# Designing a minibinder against 6-carboxy-5,6,7,8-tetrahydropterin synthase

Target sequence: MSWQAKRYHDISCGHRVVGHEGKCGHLHGHNYRVHFTCEADELDNLGRVIDFSEIKSKLCMWLEENWDHKMLLWEHDPVANVLIDNTTGTGDGTTLGDGIVLVPFNPTAENIAQHLVLVVGPQQLKGTGIKLRHCEVEETRKCSAVYTLRPQKNDFGQIER

Starting binder sequence: QTDIEMLMEAAMQPMDQMMELIKKRAKNPDGSEEEYKEFMSQMEMLMKILAIILKQIMKKLSQ

A model of the two together, with the target as the first chain:
Amino acid sequence: MSWQAKRYHDISCGHRVVGHEGKCGHLHGHNYRVHFTCEADELDNLGRVIDFSEIKSKLCMWLEENWDHKMLLWEHDPVANVLIDNTTGTGDGTTLGDGIVLVPFNPTAENIAQHLVLVVGPQQLKGTGIKLRHCEVEETRKCSAVYTLRPQKNDFGQIER
Amino acid sequence: QTDIEMLMEAAMQPMDQMMELIKKRAKNPDGSEEEYKEFMSQMEMLMKILAIILKQIMKKLSQ
């Protein structure tokens, strides 16, 4: 038995999907809506999975501080090589490269969701006992991708944590 | 393909996206507050994408 608590956060990102033959293969922007679903096997002393304000501070603000108004580019994207510039200033103490986040994956909505669940969730929720069970990444009002952390079973059919 | 040509090519879709957003907004100027915030947020991101591309083009032309 488990309980889930959910919160969403909106960011605006540029990206492209390397190798796509259509418009998604070119740099473009999305207003992403990311839904974080946290899970606990036990409620706290107030009957909560986690305080919704803690979902905001640990996950929503991580998105805001790290990805909002950034271009998410695959580190092997040839366009990233041409755009990265850690020397040209912008006038506010940052460089042109500060507007770009290199990611180790082709930044499809699916890979973004997976990274949030597998990397960002464990990092930001460390020590809480709370799991980021799944993320939904909306790229448009019509299109979203979901990654869900599934329990694995051992050879005896028992759930491994 | 030169770095300049790659950068010019990279600017085409964000420019087209901005034009489509402007046309959509012009057809429905009395949209909700939520629709206005979505328009502004996406326009801001697209303007940032283009600014980065154009500044790189200008840097490479000065070399």

Every structure and binding effect described here is a computer prediction, not a measurement.

## 1. M45Q and I49V

Problem: What happens when binder helix 2 receives M45Q and I49V?

Solution: Predicted binding is far weaker. Originally, M45 lies against target S12, C13, G14, H69 and K70, and I49 against target G14 and M71. The variant cannot be placed reliably, so its contacts are unknown, but a polar glutamine and a shorter valine may undermine a nonpolar anchor. Only improvements are carried forward, so the starting design remains the parent sequence.

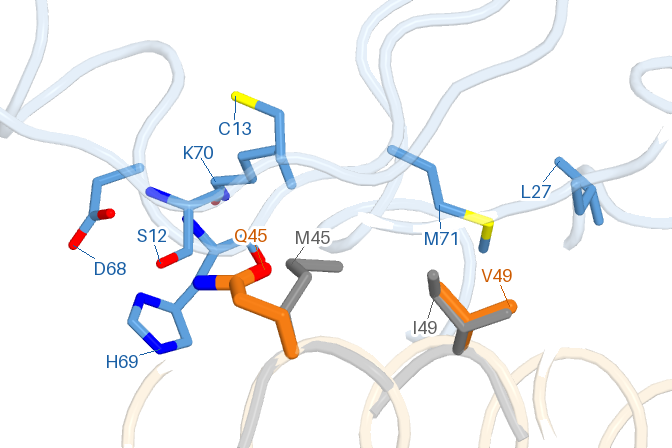
M45Q and I49V overlaid on the parent's pose near target S12, C13, H69 and M71, with old side chains gray, new ones orange and target residues blue. The close-ups each come from a single predicted structure, whose polar contacts are dashed; the text counts only contacts that most of the models share.

## 2. E44N

Problem: How does E44N, in helix 2, affect the binder?

Solution: It is predicted to weaken binding. E44 hydrogen-bonds to target H69, whereas the shorter asparagine hardly reaches it. Binder Q13 also loses contact with target K23.

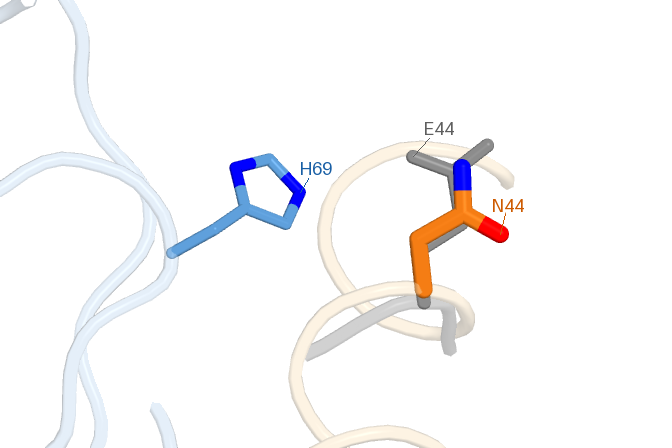
E44N beside target H69.

## 3. E44L

Problem: What does E44L do at the same position?

Solution: This mutation is predicted to strengthen binding. Leucine trades the hydrogen bond for packing against target H69, and binder S41 gains a backbone hydrogen bond to that histidine. A histidine ring offers a flat face as well as polar atoms, which may explain why leucine suits it. E44L joins the parent sequence.

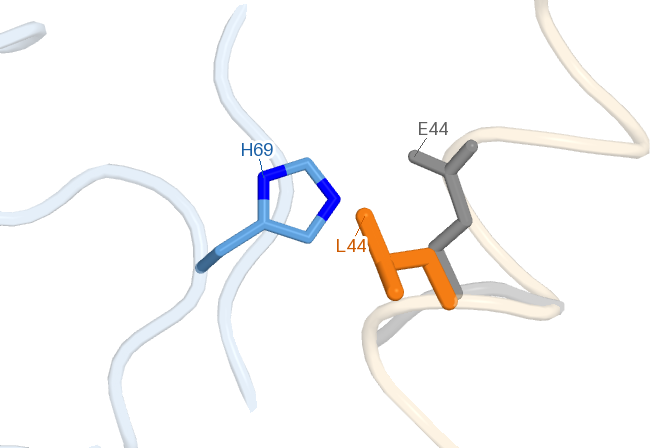
E44L beside target H69.

## 4. K48N and I49L

Problem: How does the binder fare with K48N and I49L in helix 2?

Solution: The modelled interface deteriorates. Where K48 rests against target H69, N48 hydrogen-bonds to its backbone, and L49 adds target G14 to the existing M71 contact. Binder Q13 and Q17 gain contacts, but P14 leaves target L27, and target H69 loses both the L44 packing and the S41 backbone bond. These losses may outweigh the gains, though neither mutation can be singled out.

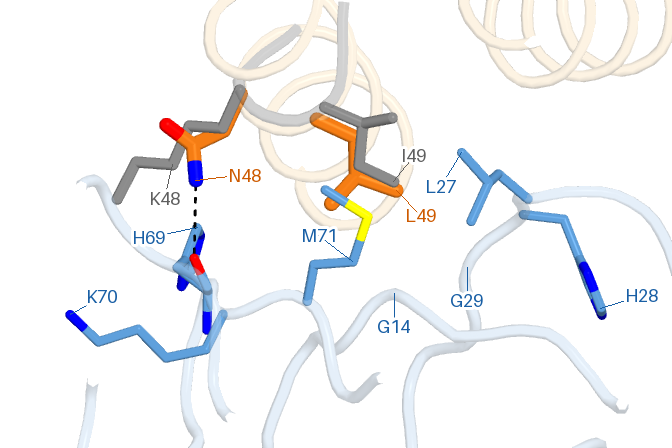
K48N and I49L near target G14, H69 and M71.

## 5. M45L and I49M

Problem: What follows from pairing M45L with I49M in helix 2?

Solution: The variant is predicted to bind better. L45 keeps target S12, C13 and H69, giving up G14 and K70 for G29. In the parent, I49 touches only target M71, while M49 also reaches G14, L27 and H28. Binder Q17 gains target H28 too. The long, flexible methionine plausibly fills space beside the more compact leucine, although the credit belongs to the pair. Both enter the parent sequence.

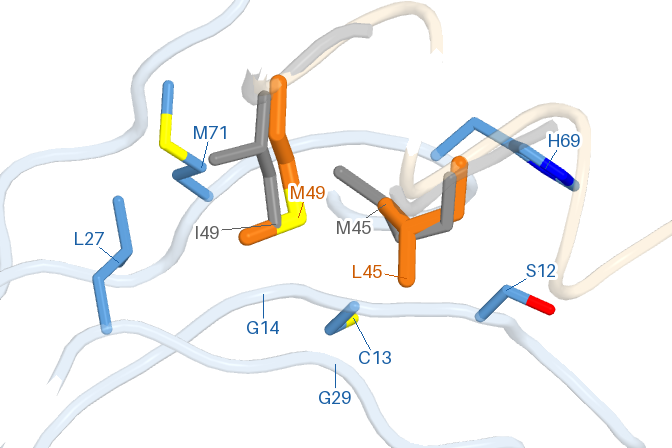
M45L and I49M among target S12, C13, G14, L27, G29, H69 and M71.

## 6. E38D and S41M

Problem: What is the effect of E38D with S41M, earlier in helix 2?

Solution: Predicted binding is weaker. D38 preserves the backbone hydrogen bond with target N31 and the salt bridge to target R141. M41 retains a backbone bond to target H69 but lacks serine's side-chain bonds to S12 and H69. Despite gains elsewhere, the missing hydroxyl is a likely cost, though it is not tested alone.

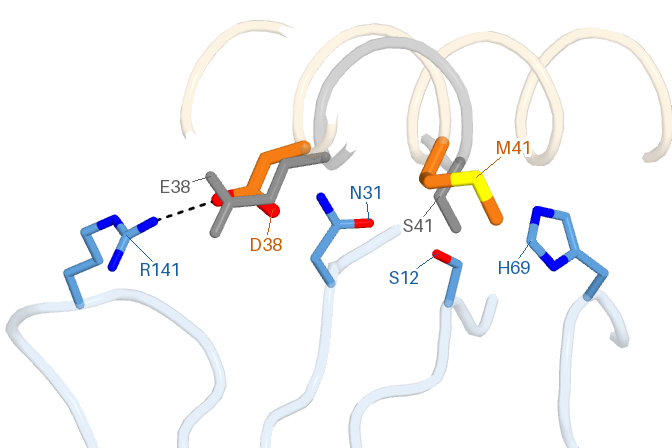
E38D and S41M near target S12, N31, H69 and R141.

## 7. Q13N

Problem: Does shortening a helix 1 side chain with Q13N matter?

Solution: Predicted binding is essentially unchanged. Asparagine stays against target H26 and adds a hydrogen bond to the backbone of target L27. The extra bond brings no clear benefit, so the parent keeps Q13.

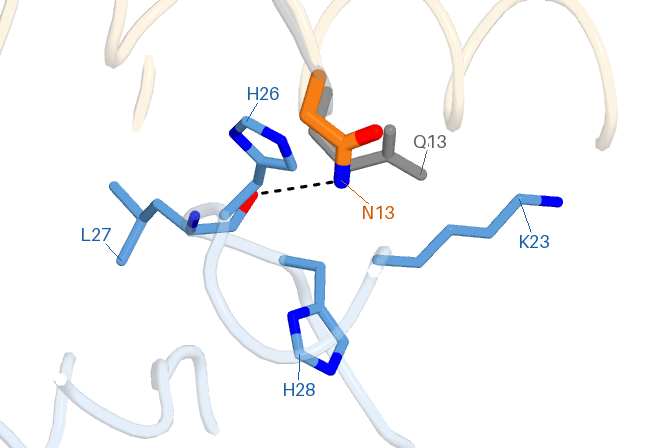
Q13N near target K23, H26, L27 and H28.

## 8. K60E

Problem: What does the charge reversal K60E do near the end of helix 2?

Solution: It is predicted to weaken binding greatly. K60 only grazes target V82, whereas E60 forms a salt bridge with target K126 and the binder shifts. Binder M6, K55 and K59 lose their contacts with target V82, L96 and T87, respectively. The new charge pair may draw the binder out of a better position.

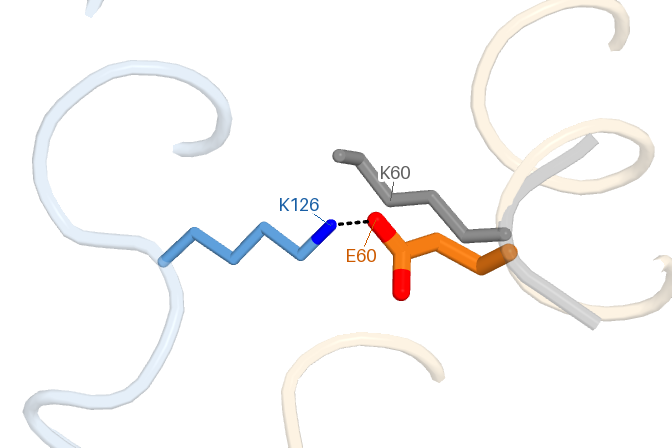
K60E and target K126, with the parent binder overlaid on the new pose.

## 9. M6L

Problem: How does the interface respond to M6L in helix 1?

Solution: The variant is predicted to bind about as well as its parent. Leucine covers the same target residues, P78, V79 and V82, suggesting that either nonpolar side chain serves. Binder Q13 gains contacts with target K23 and H28 to no clear advantage, and M6 stays.

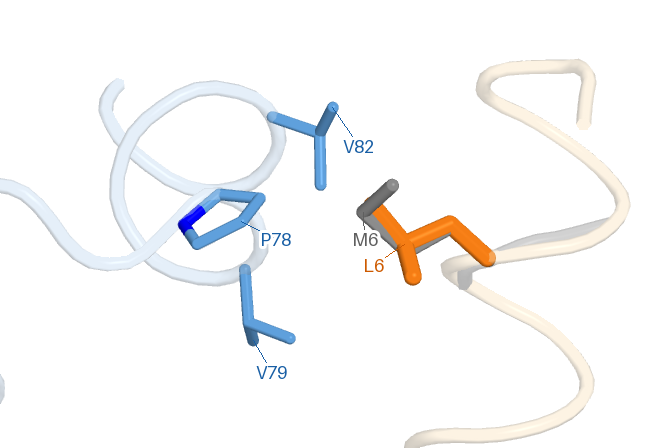
M6L beside target P78, V79 and V82.

## 10. K37R and L44G

Problem: What comes of combining K37R and L44G in helix 2?

Solution: The modelled interface deteriorates. Neither lysine nor arginine at binder position 37 engages the target consistently. Glycine gives up nearly all of leucine's contact with target H69, and binder S41 loses a hydrogen bond to that residue. Lost packing and glycine's tendency to loosen helices are plausible causes, though K37R may contribute.

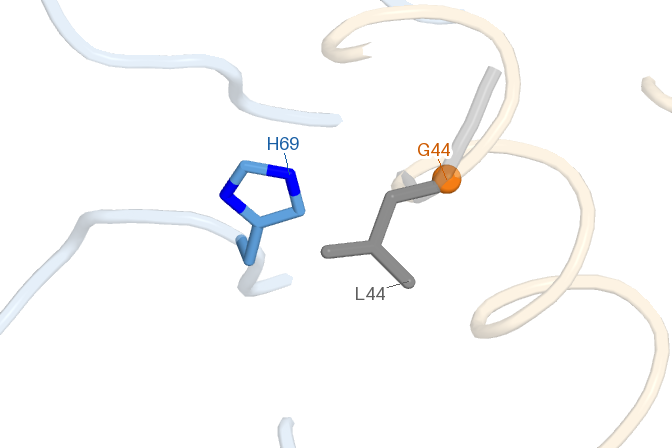
L44G beside target H69.

## 11. L7H and L44F

Problem: How do L7H in helix 1 and L44F in helix 2 act together?

Solution: The variant is predicted to bind far worse. In the parent, L7 nestles against target V82 and L83, and L44 against target H69. No dependable arrangement emerges with the two rings in their place, so contacts cannot show which mutation is responsible.

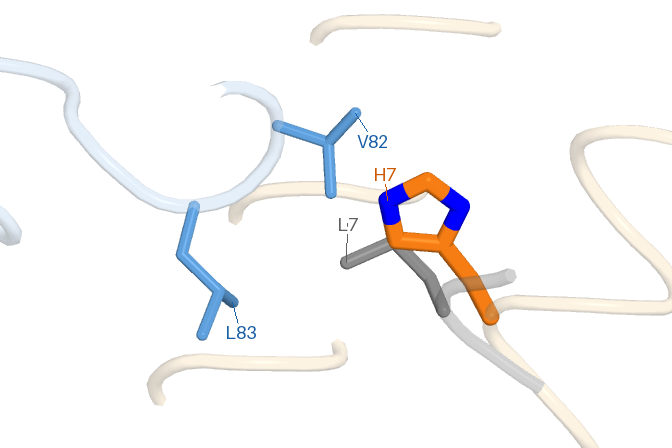
L7H overlaid on the parent's pose beside target V82 and L83.

## 12. L44Q and I52Y

Problem: What happens when helix 2 carries L44Q and I52Y?

Solution: Predicted binding is weaker. I52 contacts target M71, L96 and G99; tyrosine exchanges G99 for L83 and I100 and hydrogen-bonds to the L83 backbone. Meanwhile, Q44 scarcely meets target H69, and binder S41 and Q56 each lose a hydrogen bond. Either the missing leucine or the bulky tyrosine could be at fault.

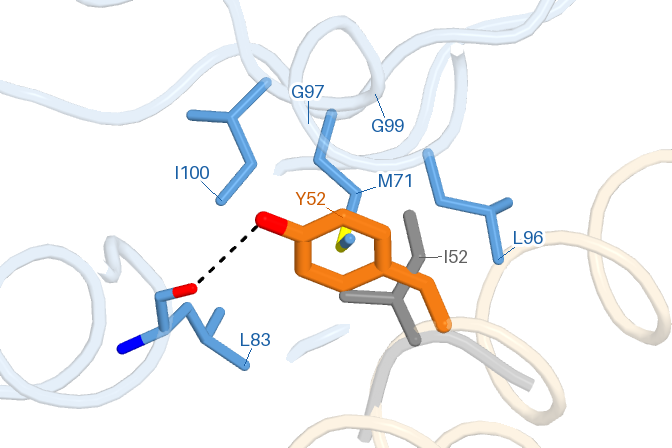
I52Y among target M71, L83, L96, G99 and I100.

## 13. L45W and I52H

Problem: How do the helix 2 mutations L45W and I52H fare?

Solution: The modelled interface deteriorates sharply. W45 loses target G29 but adds G14, K70, M71 and a hydrogen bond to the C13 backbone. H52 keeps target M71 and swaps L96 and G99 for I100. Binder E34 loses its salt bridge to target R33, and S41 loses bonds to target S12 and H69, suggesting that the rings disturb how the helix sits.

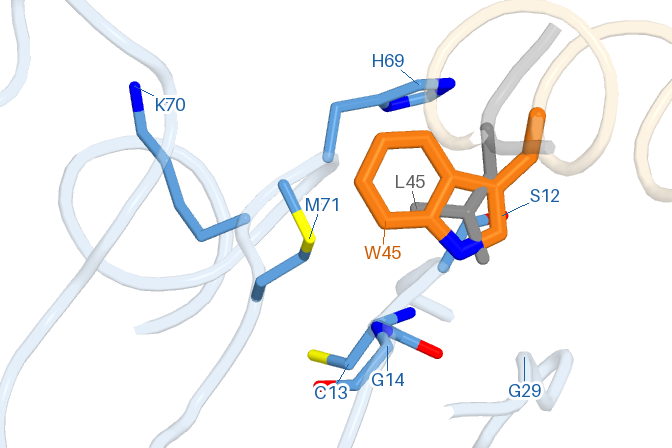
L45W among target S12, C13, G14, H69, K70 and M71.

## 14. S41H and M49V

Problem: What do S41H and M49V do in helix 2?

Solution: Together they are predicted to weaken binding greatly. Histidine makes none of serine's hydrogen bonds and merely brushes target S12, N31 and H69. Valine retains target M71 but loses G14, L27 and H28. One side chain seems too large and the other too short, though their effects are not separated.

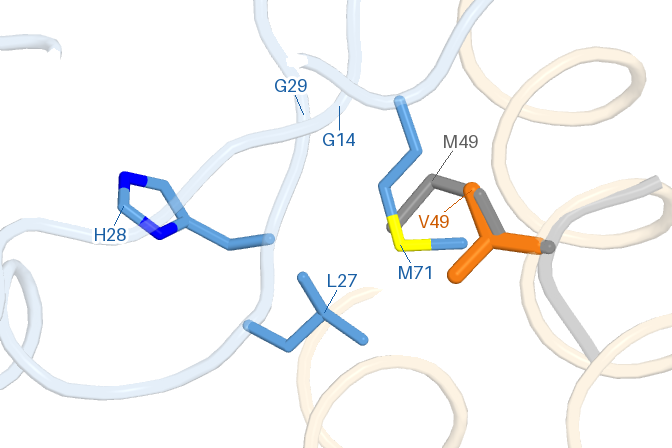
M49V near target G14, L27, H28 and M71.

## 15. Q17D and I52V

Problem: What results from Q17D in helix 1 with I52V in helix 2?

Solution: Predicted binding stays about level. D17 gives up target H28 and the G29 backbone bond for a salt bridge with target K23. V52 holds only target M71, losing L96 and G99, while binder Q42 moves its hydrogen bonding from target G29 to H30 and N31. Gains and losses may cancel, and the parent sequence is retained.

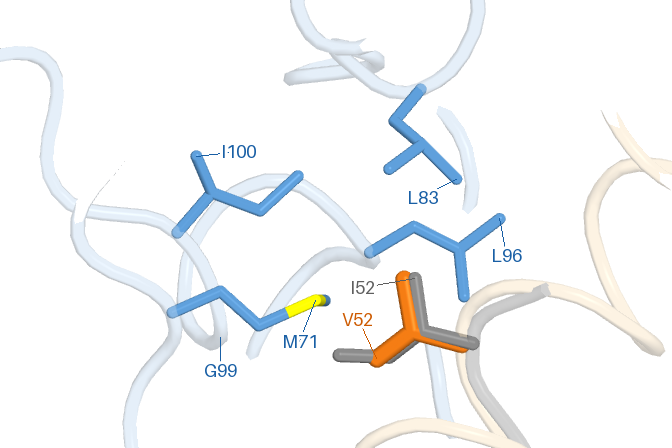
I52V near target M71, L96 and G99.

## 16. I52F

Problem: What does I52F do on its own in helix 2?

Solution: The variant is predicted to bind worse. Phenylalanine keeps target M71 and G99 and gains L83 and I100, but loses L96. Farther along the helix, binder K55 leaves target L96, while Q56 and K59 lose hydrogen bonds to target V82 and T87. The ring may be accommodated at its neighbors' expense.

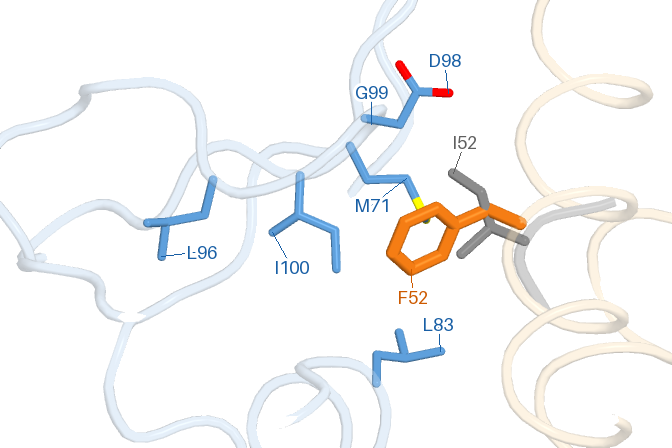
I52F among target M71, L83, L96, G99 and I100.

## 17. A10V and L45N

Problem: How does the binder respond to A10V in helix 1 and L45N in helix 2?

Solution: Predicted binding is much weaker. A10 only skims target L27, whereas valine contacts both L27 and V79. N45 keeps target S12 and C13 and bonds to the C13 backbone, but loses G29 and H69. Burying a polar amide may cost more than that bond repays, though crowding by V10 cannot be excluded.

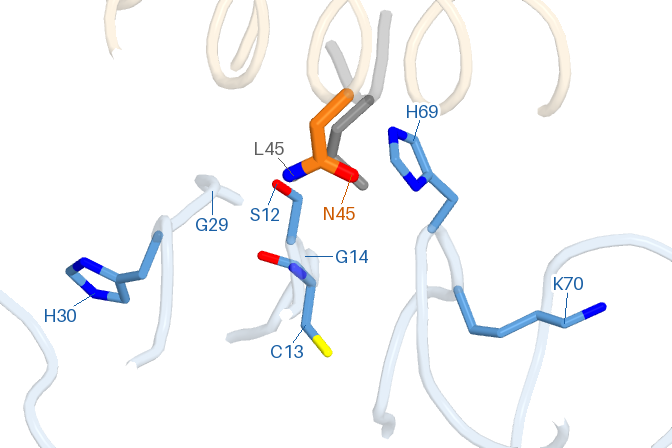
L45N near target S12, C13, G29 and H69.

## 18. L7R

Problem: What is the effect of L7R in helix 1?

Solution: It is predicted to weaken binding severely. Arginine still touches target V82 and hydrogen-bonds to its backbone, but loses L83. Binder D3 and M6 lose target V82 and V79, respectively, and the salt bridge from E34 to target R33 disappears. A long, charged side chain appears ill suited to this nonpolar patch.

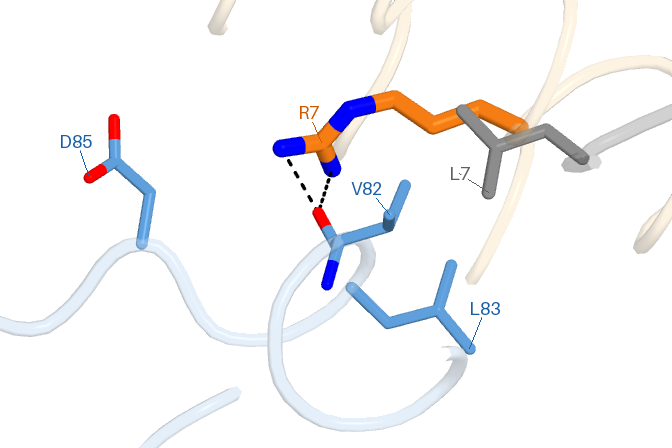
L7R near target V82, L83 and D85.

## The resulting design

The best design is variant 5, which carries E44L, M45L and I49M. It is predicted to bind far better than the starting design, and its interface is modelled with confidence.

Final binder sequence: QTDIEMLMEAAMQPMDQMMELIKKRAKNPDGSEEEYKEFMSQMLLLMKMLAIILKQIMKKLSQ

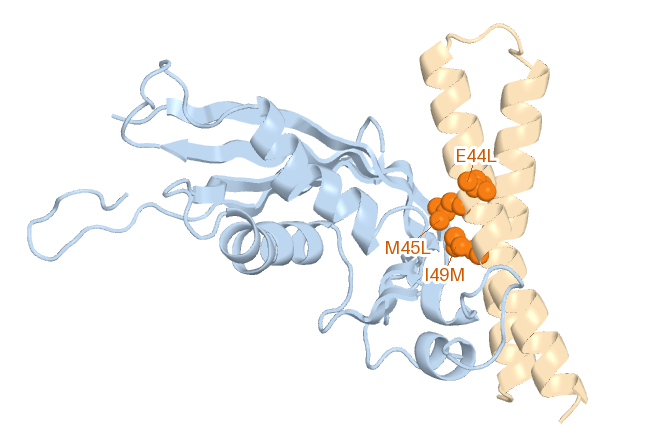
The final complex, with the target pale blue, the binder pale orange and the side chains from E44L, M45L and I49M as orange spheres.

## What this target wants from a binder

The predictions favor a nonpolar, non-aromatic core on binder helix 2: leucine at 44 against target H69, leucine at 45 over target S12, C13 and G29, and methionine at 49 reaching target G14, L27, H28 and M71. The last two are supported as a pair. Position 52 suits a modest branched side chain beside target M71. On helix 1, the models favor leucine at 7 and either methionine or leucine at 6, covering the target's helical patch from P78 to L83.

Around this core, the favored design keeps a small hydrogen-bonding serine at 41, backbone-binding glutamines at 17, 42 and 56, and salt bridges from binder E34, E38 and K59 to target R33, R141 and D85. Binder positions 13 and 17 appear to allow some polar variation.

The predictions argue against arginine at 7, asparagine at 44, phenylalanine at 52 and glutamate at 60. Paired mutations also cast doubt on bulky residues at 41, polar or very large ones at 45, valine at 49 and other rings at 52. In these models, a new hydrogen bond or salt bridge seldom helps when existing packing is lost with it.